An arginine on one strand of the target, a gammaproteobacterial phosphomannomutase, reaches toward a cluster of acidic side chains on an 82-residue helical minibinder. Around it lies a polar sheet, flanked by loops and a hydrophobic helical patch.

Target sequence: MLLAAAGEGVISTLVKALPQRFTHSDRIQSFATEKSQMMIAEGKSDLANLLTLLGFDNVEIKSVDETDGLRITLSDQRIVHLRPSGNAPELRCYVEADSYENSKDCVERSLRYVQSL

Starting binder: DDEEKEAAKLLKEILDMLMSMTLKHLERVRKEKKKDPKLFSDFRKKFKKLEKKIDDFAERVDEDFGQDMENLLYRKYSIVMQ

Modelled complex:
Amino acid sequence: MLLAAAGEGVISTLVKALPQRFTHSDRIQSFATEKSQMMIAEGKSDLANLLTLLGFDNVEIKSVDETDGLRITLSDQRIVHLRPSGNAPELRCYVEADSYENSKDCVERSLRYVQSL
Amino acid sequence: DDEEKEAAKLLKEILDMLMSMTLKHLERVRKEKKKDPKLFSDFRKKFKKLEKKIDDFAERVDEDFGQDMENLLYRKYSIVMQ
Repeated sequence: MLLAAAGEGVISTLVKALPQRFTHSDRIQSFATEKSQMMIAEGKSDLANLLTLLGFDNVEIKSVDETDGLRITLSDQRIVHLRPSGNAPELRCYVEADSYENSKDCVERSLRYVQSL
Repeated sequence: DDEEKEAAKLLKEILDMLMSMTLKHLERVRKEKKKDPKLFSDFRKKFKKLEKKIDDFAERVDEDFGQDMENLLYRKYSIVMQ
């Protein structure tokens, strides 16, 4: 019996215990912490510009939380959360969207922009 | 073998920690985090520890399954951050 197969049943059960959300997360490794901090600071000073650069058009900002990086809630209820990892020089991105494919596309697009910096 | 035993132990630790982060607990932390900063800081310590364990599992054992666990962890974190 493969270890991963047994664990997949548990993860599926745990996912079903939560409210339905379409989410994806990913990270850029070997991304200097200083670059993350600068990108977040510059983004905080002009959130609309940051959203445009990340490819989020035709939406308004509903709320922003800065407790851990930059977590932006959009008018269409999407969430974009950029956070420096506390474990390594890397930047993490988490998105909630209206489908898994859209959440994944949003994360990939966002991290592609960050990688270009 | 020893590598398989170590992987199974790491997976069990991860799953135990994920199971302990029940919806009830996440909602309590969300509701009380402003008036009980210690509750929130304790949650964040557990979150960071679990994140590292999942990263280790993904790198050493199974990248795709590690991704599934990571997605679940961040869904739980997002509930707290609402």

All structures and binding effects here come from computation, not experiment. Each step changes the reference, meaning the best binder so far.

## Step 1

Would K48F/N71D be expected to raise or lower binding?

Result: Raise it, most likely, and this becomes the reference. On binder helix 3, position 48 trades a glancing contact with target N87 for light ones with target D68 and R83. On helix 4, D71 keeps asparagine's hydrogen bonds to target S25. These small shifts do not clearly explain the gain.

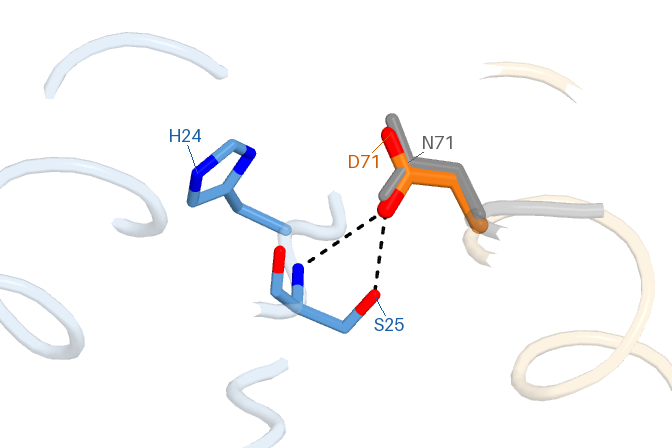
N71D beside target H24 and S25, with the old side chain gray, the new one orange and target residues blue. Each close-up shows one of several predicted models, with close polar atoms joined by dashes; the description keeps to bonds found in a majority of the models.

## Step 2

How does F65G/Y77F affect the bound state?

Result: It is predicted to be greatly destabilised. Glycine gives up the ring's contacts with target G7, E8 and I11, and may also loosen helix 4. F77 still rests against target H81 but lacks the hydroxyl that bonds to target D68.

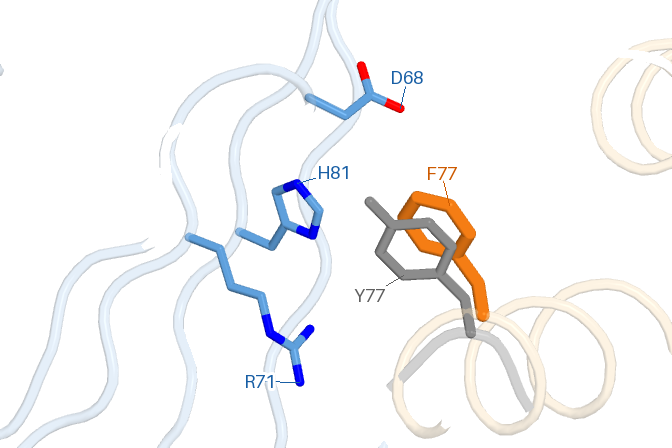
Y77F with target D68, R71 and H81.

## Step 3

Would you keep L26E/Q67D or drop it?

Result: Drop it; predicted binding suffers badly. Position 26 loses its light touch on target L18, and position 67 its hydrogen bond to the target S25 backbone. Neither new acid finds a steady partner.

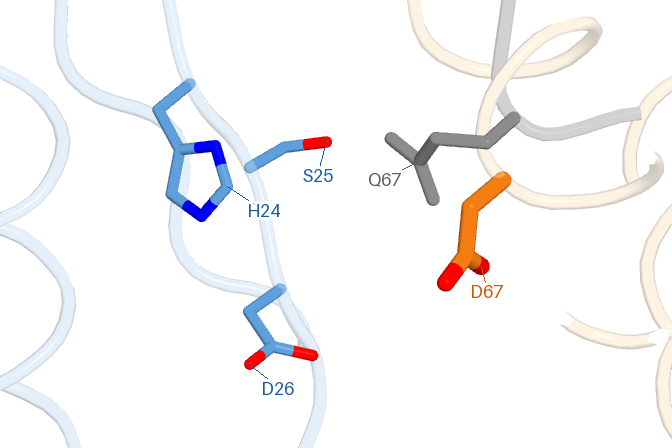
Q67D near target H24, S25 and D26.

## Step 4

Should F48Q/Y77H strengthen or weaken binding?

Result: It is expected to weaken it. H77 preserves the hydrogen bond to target D68 but loses tyrosine's packing against target D68 and H81, while Q48 only grazes the target. The bond alone may not replace a larger ring.

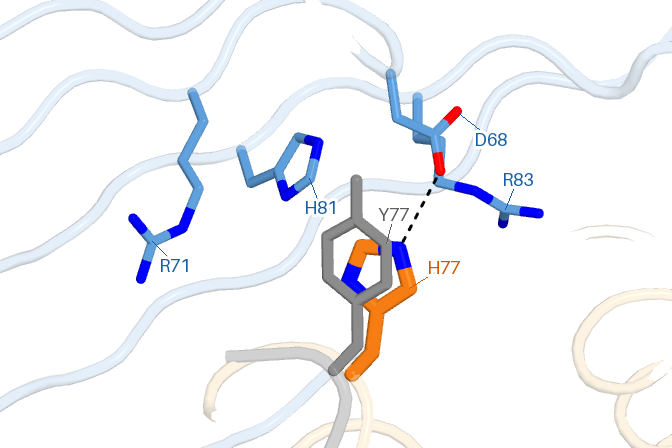
Y77H among target D68, R71, H81 and R83.

## Step 5

What does F65L/E70Q do to the bound state?

Result: The modelled complex is stabilised, and both changes join the reference. L65 stays against target G7 and E8 but leaves I11, while Q70 gives up a salt bridge to target R92. Those losses do not explain the gain, though a new hydrogen bond from binder E51 to target Y94 may contribute.

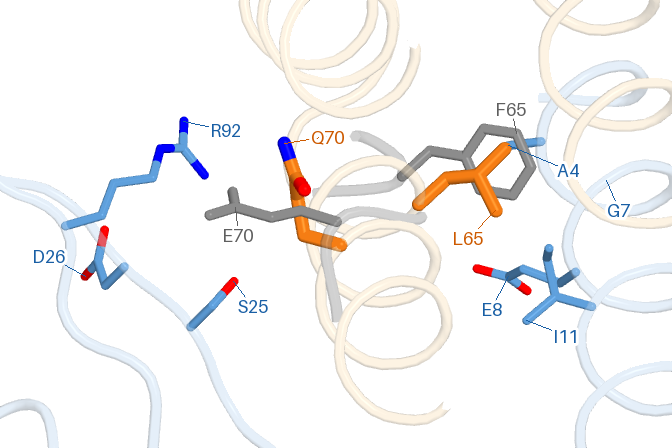
F65L/E70Q with target G7, E8, I11, S25 and R92.

## Step 6

Is R44Y/D68S worth keeping?

Result: No; computed binding suffers. Y44 replaces a salt bridge to target D68 with hydrogen bonds to target D68 and R83. Binder S68 turns a like-charge encounter with target E8 into a hydrogen bond, but the lost bridge may outweigh that relief.

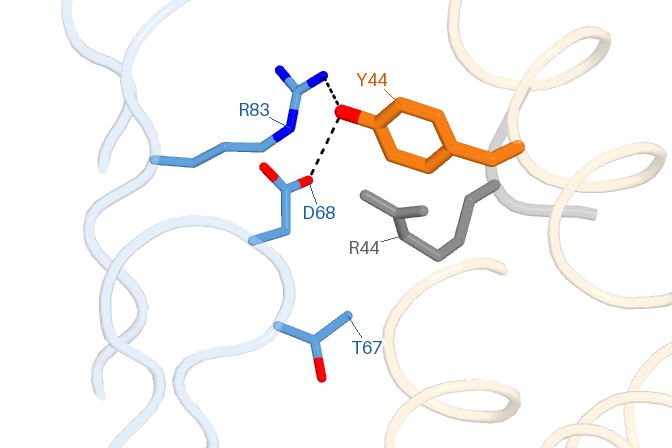
R44Y beside target T67, D68 and R83.

## Step 7

Would E51H/M69Q raise or lower binding?

Result: Lower it sharply, by prediction. In the reference, E51 pairs with target R83 and R92, and M69 lies against target I11. The variant cannot be placed reliably, so its contacts are unknown, but it removes both a matching charge and a hydrophobic side chain.

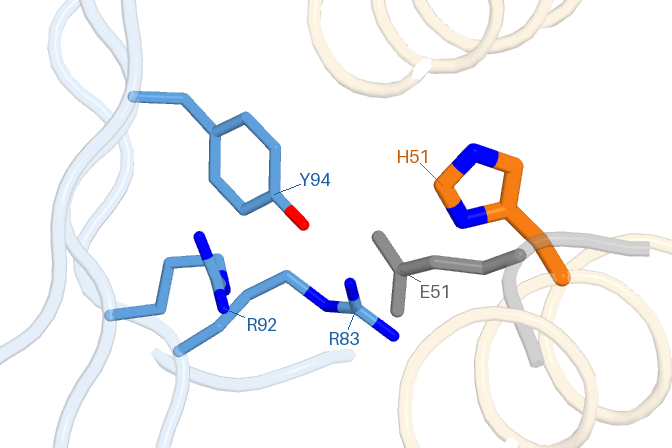
E51H with target R83, R92 and Y94.

## Step 8

How does the complex respond to L26F/I79D?

Result: It is strongly destabilised in the model. D79 swaps light contact with target L18 and P19 for a salt bridge to R21, and F26 finds no lasting partner. Binder L23 also leaves target L18 and P19, suggesting that the bridge cannot repay the lost hydrophobic cover.

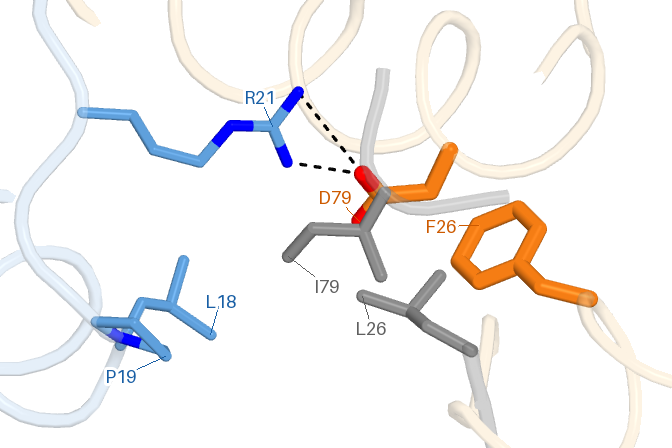
L26F/I79D near target L18, P19 and R21.

## Step 9

Should L15K/E59A stay or go?

Result: Either way; predicted binding hardly shifts, and the reference stands. On helix 1, K15 loses leucine's contacts with target V10 and I11, while A59 loses a salt bridge to target R27. The contacts do not explain this tolerance.

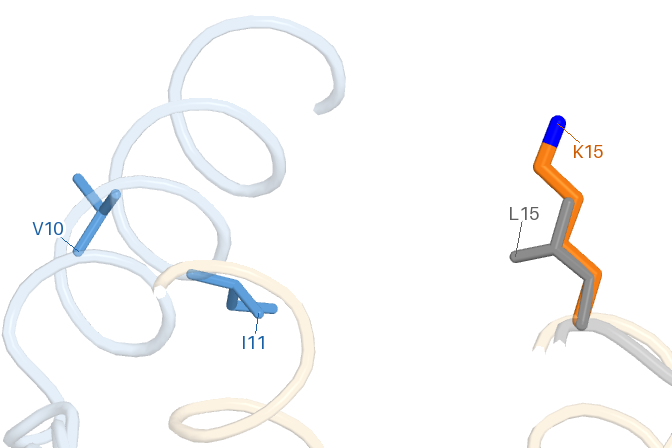
L15K beside target V10 and I11.

## Step 10

Which way would F48W/L72V move binding?

Result: Far down, according to the prediction. Binder L72 nestles among target I11, L14 and V15, which the shorter valine scarcely reaches. W48 also loses phenylalanine's close fit against target D68 and R83, so either change could be responsible.

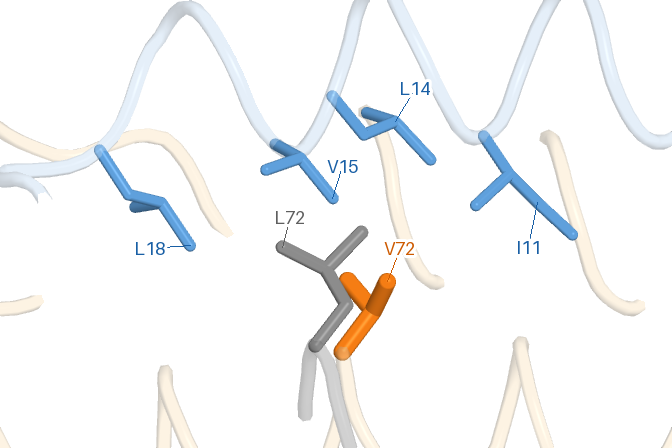
L72V facing target I11, L14, V15 and L18.

## Step 11

What is the impact of L15K/D62E on the bound state?

Result: It is computed to be much less stable. K15 keeps target V10 but loses I11, and E62, in a binder loop, settles against target A4. Since L15K is tolerated in step 9, D62E or the combination may be responsible, though the contacts do not show why.

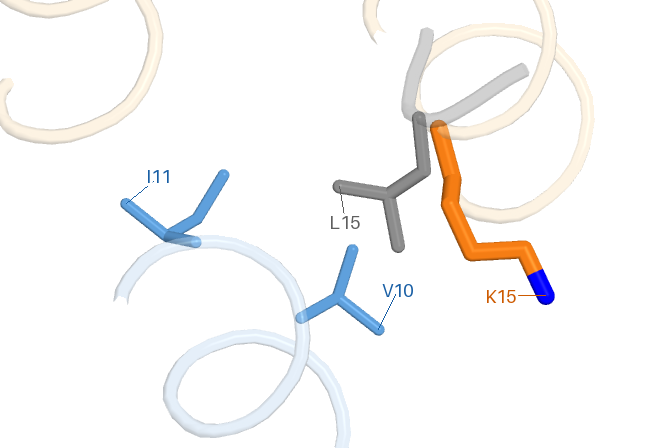
L15K with target V10 and I11.

## Step 12

Would you keep M19K/D68K?

Result: It makes little difference to predicted binding, so the reference stays. K19 lies against target L14 as methionine does, presumably through its hydrocarbon stem. Binder K68 converts a like-charge pairing with target E8 into a salt bridge, without evident net benefit.

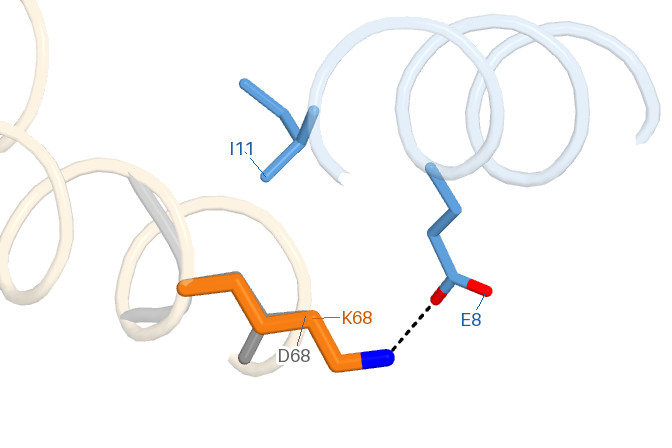
Binder change D68K near target E8 and I11.

## Step 13

Is L15W/L65Y expected to help or hurt binding?

Result: Hurt it greatly, most likely. W15 shifts from target V10 and I11 to A6, G7 and V10. Y65 leaves target E8, reaches I11 and bonds to the G7 backbone. These bulky rings may displace the binder, since its Q67 and D71 lose contacts along the target strand.

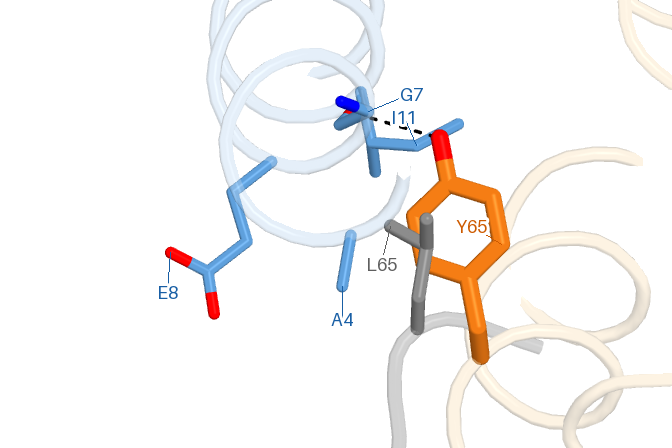
L65Y with target A4, G7, E8 and I11.

## Step 14

How does E51H/S78Y affect the complex?

Result: The model shows a large destabilisation. H51 offers hydrogen bonds to target R83 and R92 in place of salt bridges. Y78 leans on target R71, H81 and Y94 but loses serine's hydrogen bonds to target R71 and E96, perhaps crowding a polar niche.

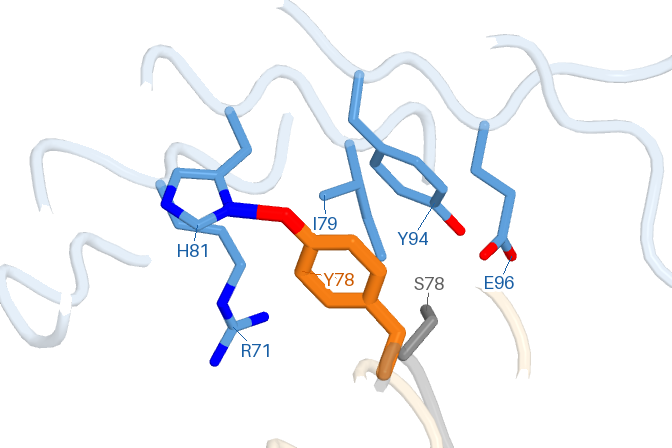
S78Y among target R71, H81, Y94 and E96.

## Step 15

Keep E51Q/S78E, or drop it?

Result: Drop it; expected binding falls steeply. Q51 has glutamate's shape and bonds to target R83 and Y94, but cannot form salt bridges. E78 replaces serine's hydrogen bonds with a negative charge beside target E96, which probably repels it.

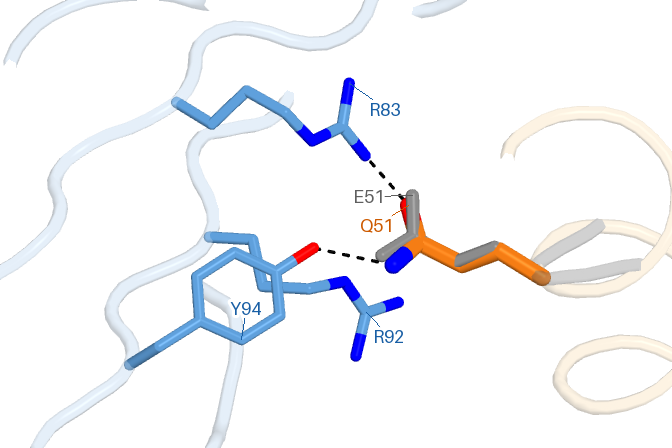
E51Q beside target R83, R92 and Y94.

## Step 16

Would Q70D/D71N raise or lower binding?

Result: Neither; predicted binding is about level, and the reference is retained. Where glutamine only brushes them, D70 bonds to target S25 and pairs with R92. N71 keeps contact with target T23 and S25 but loses the hydrogen bond to H24. The effects may be small or may cancel.

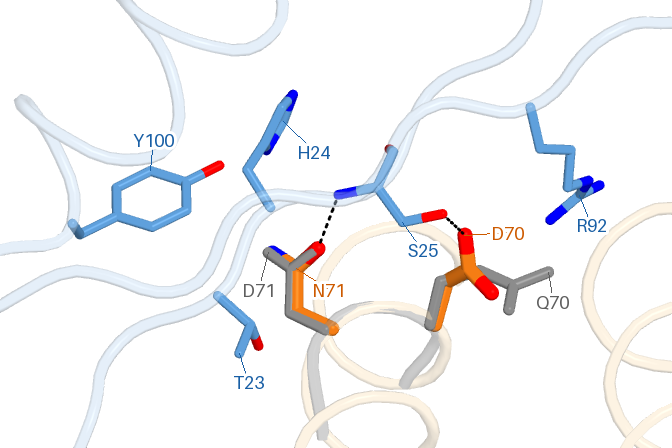
Q70D/D71N with target T23, H24, S25 and R92.

## Step 17

What does D55Y/Q67L do to the bound state?

Result: It is predicted to be severely destabilised. Y55 hydrogen-bonds to target E90 and R92 but surrenders aspartate's salt bridges to R27 and R92. L67 loses glutamine's hold on target H24 and the S25 backbone, a polar edge that probably suits leucine poorly.

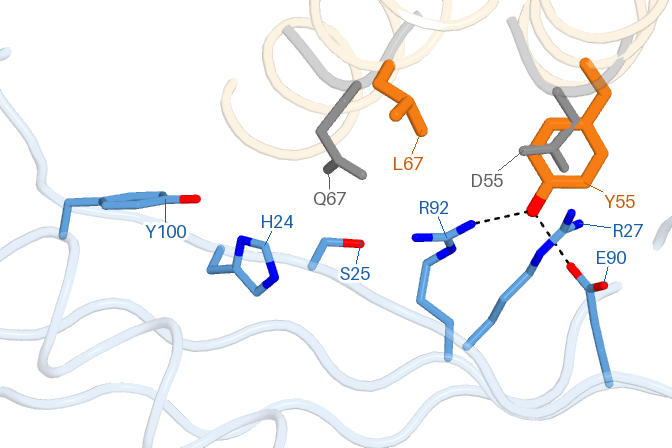
D55Y/Q67L near target H24, S25, R27, E90 and R92.

## Step 18

Should L23K/F48I be kept?

Result: No; modelled binding suffers. On helix 2, K23 abandons target L18 and P19 and merely skims A17. I48 loses the ring's packing against target D68 and R83. Reduced nonpolar contact at either position could account for the decline.

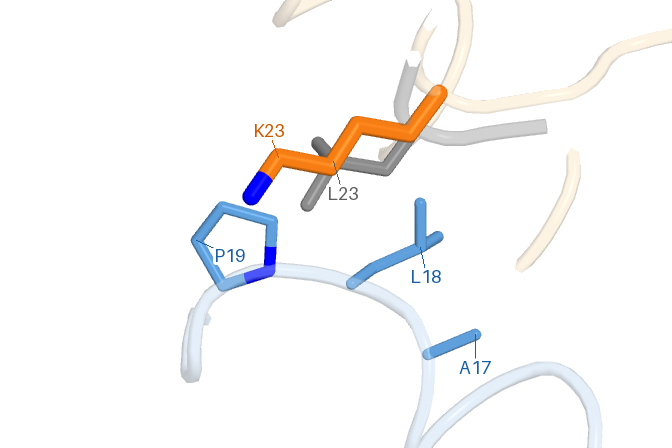
L23K beside target A17, L18 and P19.

## Step 19

Would F47Y/D64K be expected to raise or lower binding?

Result: Neither; it likely stays about the same, and the reference holds. Y47 touches target Y94 more lightly than phenylalanine does, and position 64 has no steady target partner with either charge.

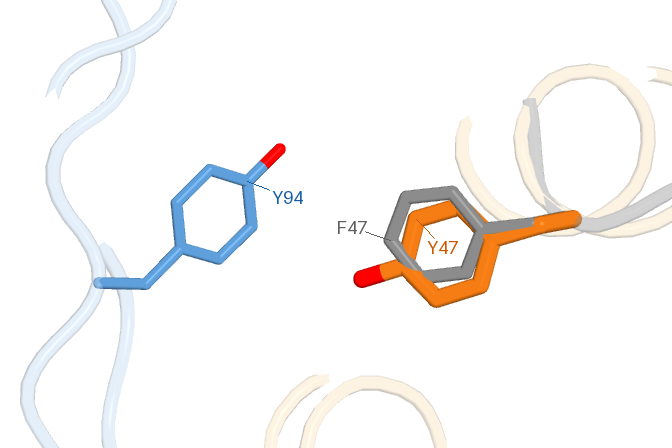
F47Y next to target Y94.

## What does this target want?

The best design comes from step 5 and carries K48F/F65L/E70Q/N71D. It is predicted to bind far better than the start, with a confidently modelled interface.

Final binder: DDEEKEAAKLLKEILDMLMSMTLKHLERVRKEKKKDPKLFSDFRKKFFKLEKKIDDFAERVDEDLGQDMQDLLYRKYSIVMQ

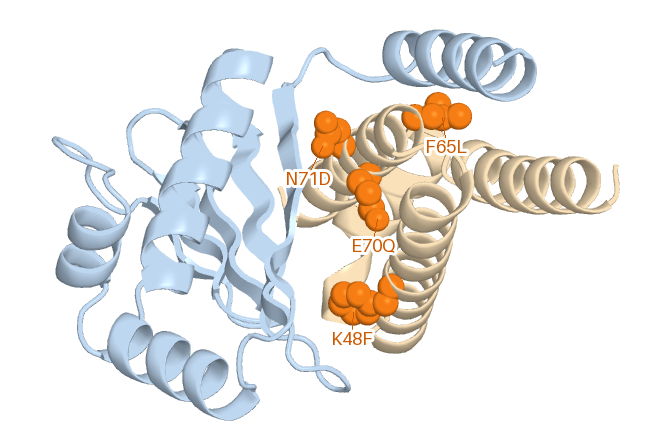
The final complex, with the target pale blue, the binder pale orange and side chains that differ from the start as orange spheres.

Because changes come in pairs, individual preferences are inferences. The predictions favor acids at binder positions 51 and 55, facing target R27, R83 and R92, and arginine at 44 opposite target D68. Along binder helix 4, they favor Q67 for bonding to the strand backbone, Y77 for its ring and hydroxyl, and small, polar S78 beside target R71 and E96.

Against the target's helical patch and adjoining loop, the predictions favor leucines at binder positions 23, 65 and 72, while phenylalanine fares best at 48, beside target R83. Binder positions 19, 47, 59 and 64 appear more forgiving. The changes to avoid are neutralising E51 or D55, shortening L72, enlarging S78, and giving up hydrophobic packing for a new salt bridge.